Our target is a PROP1-like PPR domain-containing protein from fabids.

Target sequence: MAMASSANKKKPKNNQTPESQFSCNLNFYSKSKDLHSAISLYDTALSQSTRLNQHHFNTLLYLCSISLNDPSTKDLSLRYGFRVFDHMVSNGIKTQ

Starting nanobody, numbered sequentially along the chain: EVQLVESGGGLVQAGGSLRLSCVASGIENPFVLSAWYRQPPGNERDWVATIFGEYTKYADSVKGRFTVSRDNAKNTLYLQMNSLEPEDTATYYCWDFANMIWGQGTLVTVSS

Every structure and outcome here is a model's prediction, untested by experiment.

We begin with M100S in the binder's CDR3. The starting nanobody has no reliable placement on the target, so we cannot say what M100 touches. What the substitution does to predicted binding is essentially nothing. The placement remains uncertain, and we keep the starting sequence.

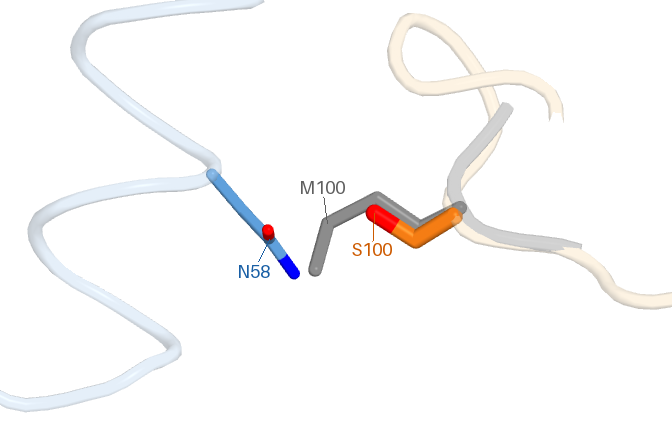
M100S near target N58, with the old binder laid onto the new pose; in close-ups, the old side chain is gray, the new one orange and target residues blue. Here and below, any dashes link polar atoms that lie close in one sampled model; a bond that most other predictions lack is treated as absent in the text.

Next is A98L, also in CDR3, where the alanine's partners are likewise unknown. Predicted binding with A98L holds. The leucine lies against target Y62, S65 and I66, but these contacts bring no clear advantage, so alanine stays.

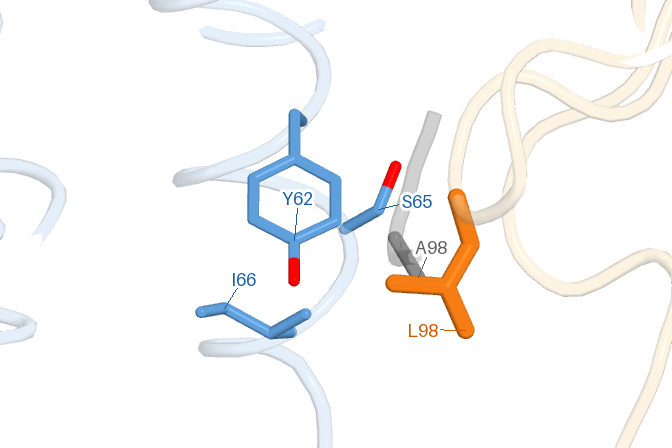
A98L with target Y62, S65 and I66.

In CDR2, Y55E replaces a tyrosine whose contacts we cannot assign either. With this substitution, binding is predicted to improve. The glutamate rests against target F82, and perhaps a less bulky side chain lets the loop settle there. This becomes the best design so far.

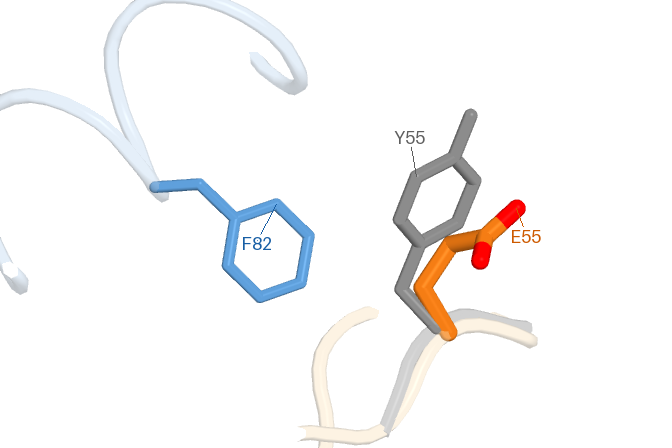
Y55E beside target F82, with the old binder laid onto the new pose.

On that background, F52Q changes a CDR2 phenylalanine nestled among target C64, S65, L68, S77, L78, G81 and F82. The effect is a large drop in predicted binding. The nanobody can no longer be placed reliably, probably because a polar amide cannot fill this largely nonpolar hollow as the ring does. We keep F52.

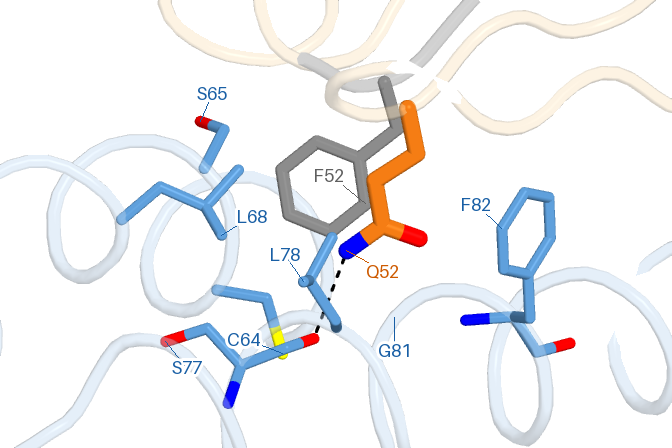
F52Q with target C64, S65, L68, S77, L78, G81 and F82.

K57R alters a CDR2 lysine that touches target F82 and forms a salt bridge with target D86. Modelled binding with K57R is about the same. Arginine makes both interactions, as one might expect of another long, positive side chain, while binder F52 loses touch with target S65. Lysine stays.

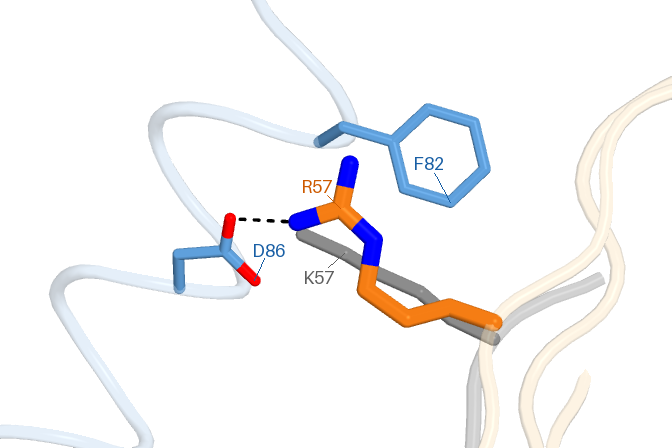
K57R with target F82 and D86.

E55V replaces the binder glutamate resting on target F82. If we introduce it, binding is expected to stay about level. Valine touches F82 too, which suggests that the earlier gain owes more to removing tyrosine than to adding a charge. We continue with E55.

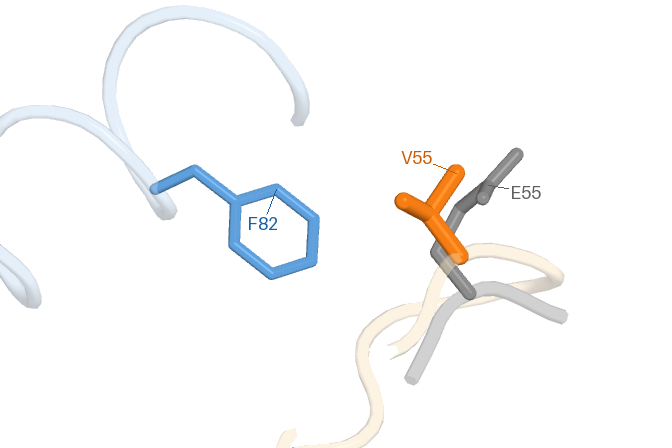
E55V beside target F82.

Now two substitutions arrive together, L33F in CDR1 and F97V in CDR3. Binder L33 touches target L61 and S65, while binder F97 touches target L61, F85 and M88. Together they improve predicted binding greatly, giving a new best design so far.

The nanobody shifts, with F33 against target L61, G81 and F85, and V97 against L61 and F85. Binder Y37 and W95 now reach target F85, and binder T50 reaches target F82. Meanwhile, binder V32 leaves target S65 and L68, and Y37 leaves target T95. Moving the ring between loops may let the nonpolar surfaces fit more closely, but we cannot credit either substitution alone.

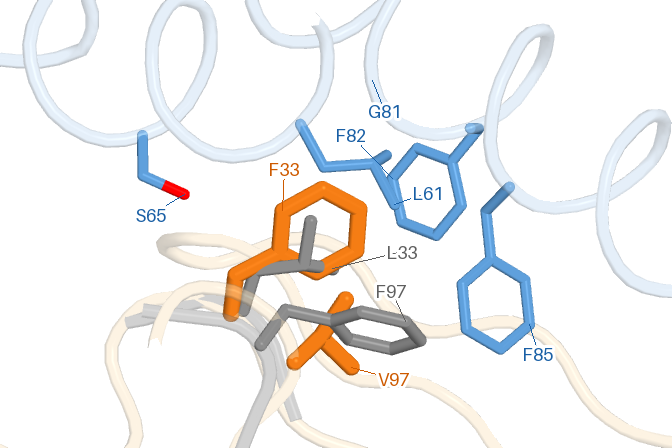
L33F and F97V with target L61, S65, G81, F82 and F85, the old binder laid onto the new pose.

F52S replaces the CDR2 ring that still sits between the target helices carrying L68 and F82. Predicted binding with F52S worsens sharply. No dependable binding arrangement emerges. Serine, like glutamine, is polar and probably leaves the hollow poorly filled, so F52 remains.

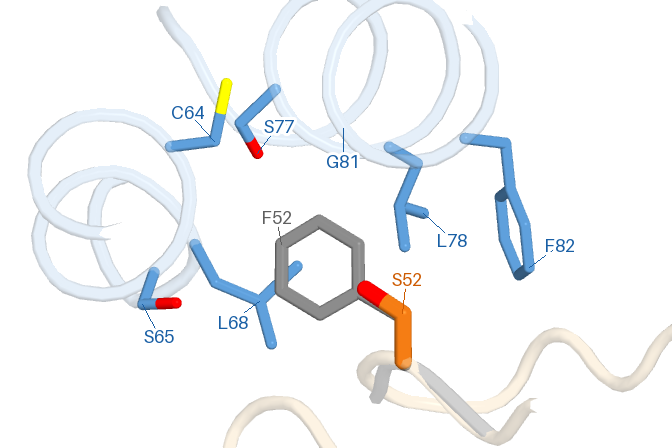
F52S laid onto the earlier design's pose, with target C64, S65, L68, S77, L78, G81 and F82.

A98L comes up again, with the binder's alanine now just grazing target Y62 and S65. With leucine introduced here, binding is predicted to improve, and we carry it forward. L98 presses against target L61 and S65, although binder A35, Y37 and W47 lose contact with target F85. Its extra reach plausibly pays off in the shifted arrangement. Notice that the same substitution can be neutral in one background and useful in another.

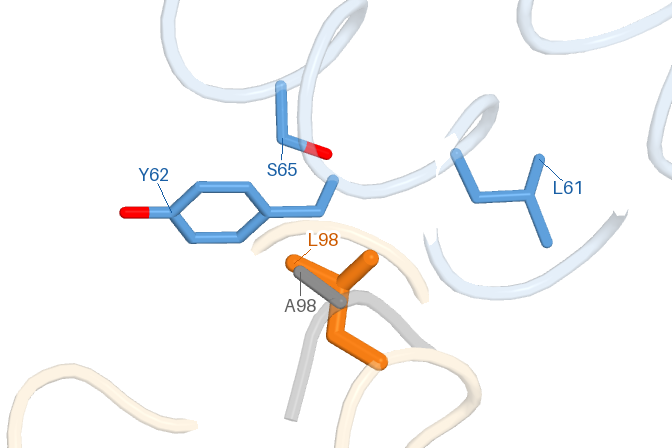
A98L with target L61, Y62 and S65.

N29F changes a CDR1 asparagine that has no lasting contact with the target. This variant reduces predicted binding relative to the best design so far. The phenylalanine finds no steady partner either. Elsewhere, target K94 gains a salt bridge with binder E44 and loses contact with binder W95. The contacts do not clearly explain the loss, and we keep N29.

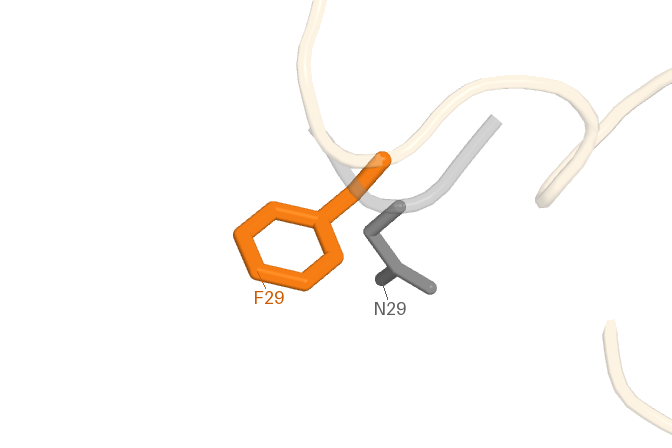
N29F, with no target residue close enough to draw.

E54D shortens a CDR2 glutamate that also lacks a consistent target partner. Computed binding with E54D holds steady. The aspartate forms a salt bridge with target K74, but the cost of taking charges away from water may offset the attraction. E54 stays.

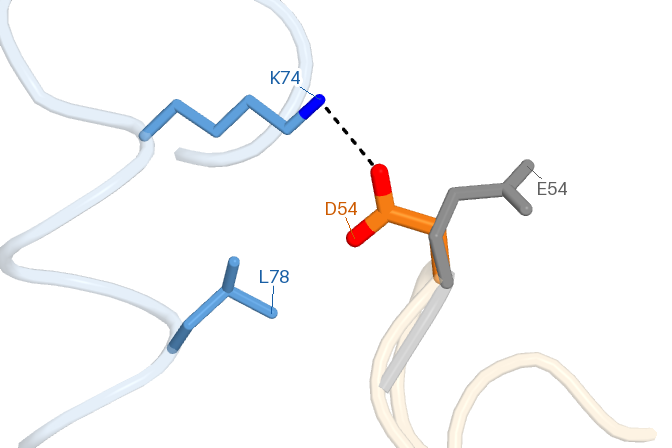
E54D with target K74 and L78.

M100Q replaces the CDR3 methionine, which now lies against target N58. If we make this substitution, binding is expected to change little. Glutamine touches target K94 instead. Taken with the serine result, this suggests a tolerant position, and we retain methionine.

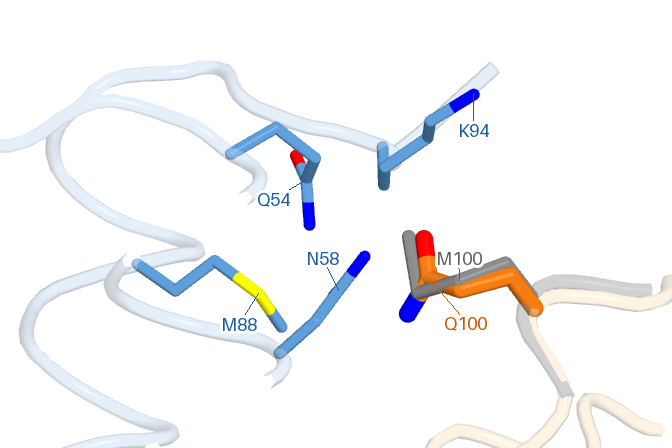
M100Q with target Q54, N58, M88 and K94.

L98F enlarges the binder leucine that contacts target L61 and S65. The effect on predicted binding is a steep decline. The ring meets target Y62, S65 and I66 but misses L61. Binder A35 and W47 gain target F85, and binder F52 gains target S77, while binder W95 loses target K94. The ring may be too bulky to sit where leucine does, so we keep L98.

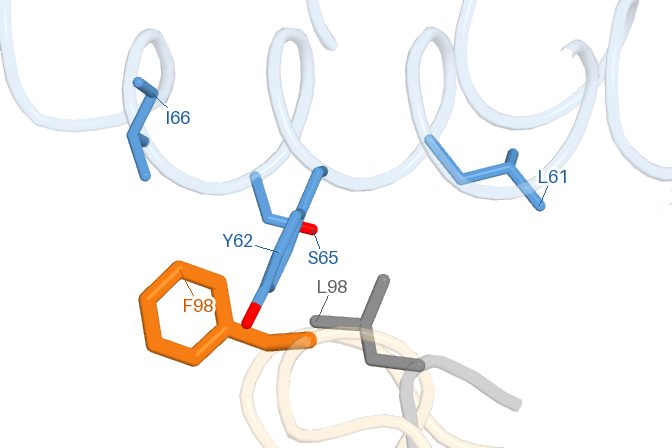
L98F with target L61, Y62, S65 and I66.

A35W puts tryptophan in place of a CDR1 alanine that only brushes target F85. Modelled binding with A35W becomes much worse. The tryptophan reaches target L61, F85 and M88, but the nanobody moves. Binder F33 trades target F85 for S65, and binder V97 gains target L61, while binder W95 loses target M88 and K94. The large ring seems to displace packing that already works, and alanine stays.

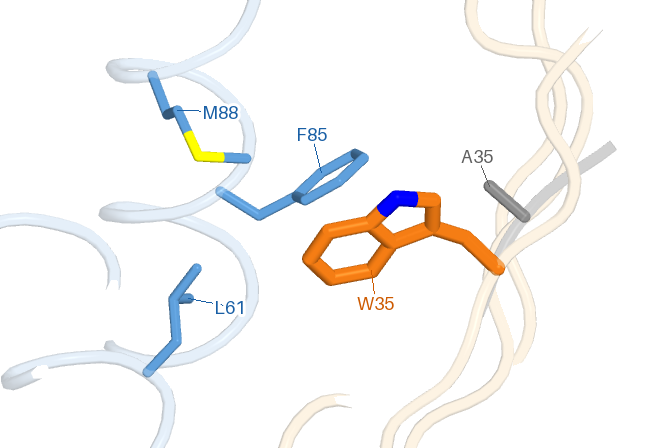
A35W with target L61, F85 and M88.

K57F replaces the CDR2 lysine, whose steady partner at this stage is target F82. With phenylalanine there, binding is predicted to weaken greatly. The ring still touches F82, and binder W47 gains target F82 and F85. However, binder F52 and E55 both lose F82, and binder W95 loses target K94. Since arginine is tolerated in an earlier design, this position may need flexibility, positive charge or both. We keep K57.

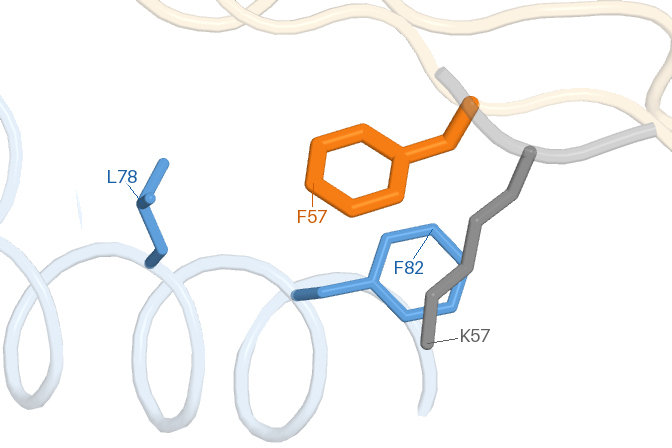
K57F with target L78 and F82.

L98I swaps the binder leucine on target L61 and S65 for its isomer. This does essentially nothing to predicted binding. Isoleucine keeps both contacts and adds target Y62, while binder W95 loses target K94. A similarly sized aliphatic side chain appears to serve about equally well, and leucine stays.

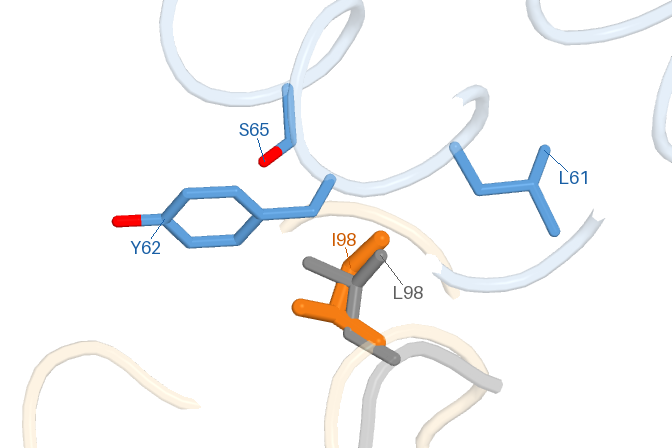
L98I with target L61, Y62 and S65.

The best design overall carries L33F, Y55E, F97V and A98L. It is predicted to bind far better than the starting nanobody, with a confidently modelled interface.

Final sequence: EVQLVESGGGLVQAGGSLRLSCVASGIENPFVFSAWYRQPPGNERDWVATIFGEETKYADSVKGRFTVSRDNAKNTLYLQMNSLEPEDTATYYCWDVLNMIWGQGTLVTVSS

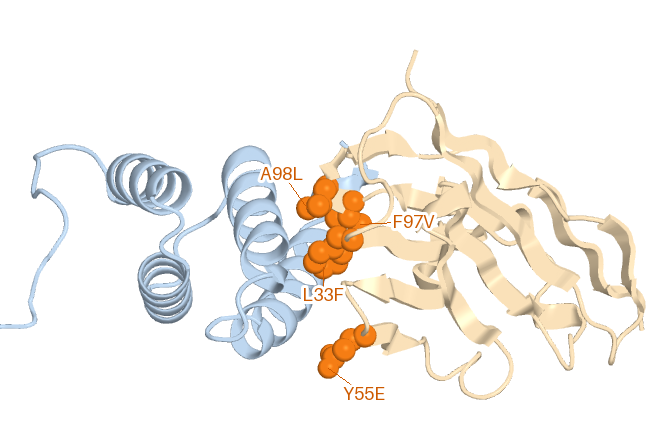
The whole final complex, with the target pale blue, the binder pale orange and side chains that differ from the start as orange spheres.

So what does this target want from a binder? The predictions favor well-fitted nonpolar packing across its helices. Binder position 52 favors phenylalanine in the hollow lined by target C64, S65, L68, L78, G81 and F82. Binder F33 and the smaller V97, favored as a pair, cover the area around target L61 and F85. Binder T50 touches target F82 and F85, and binder W95 extends the packing to target M88, V89 and K94, though neither is varied here.

At binder position 98, the predictions favor a medium aliphatic side chain, leucine or isoleucine, against target L61 and S65. Beside target F82, they favor glutamate or valine over tyrosine at binder position 55, and lysine or arginine at 57. Binder positions 54 and 100 tolerate the substitutions tried.

They argue against polar replacements for binder F52 and against aromatic rings at binder positions 29, 35, 57 and 98. A new contact is not enough on its own, so judge each side chain by what it does to the packing around it as well.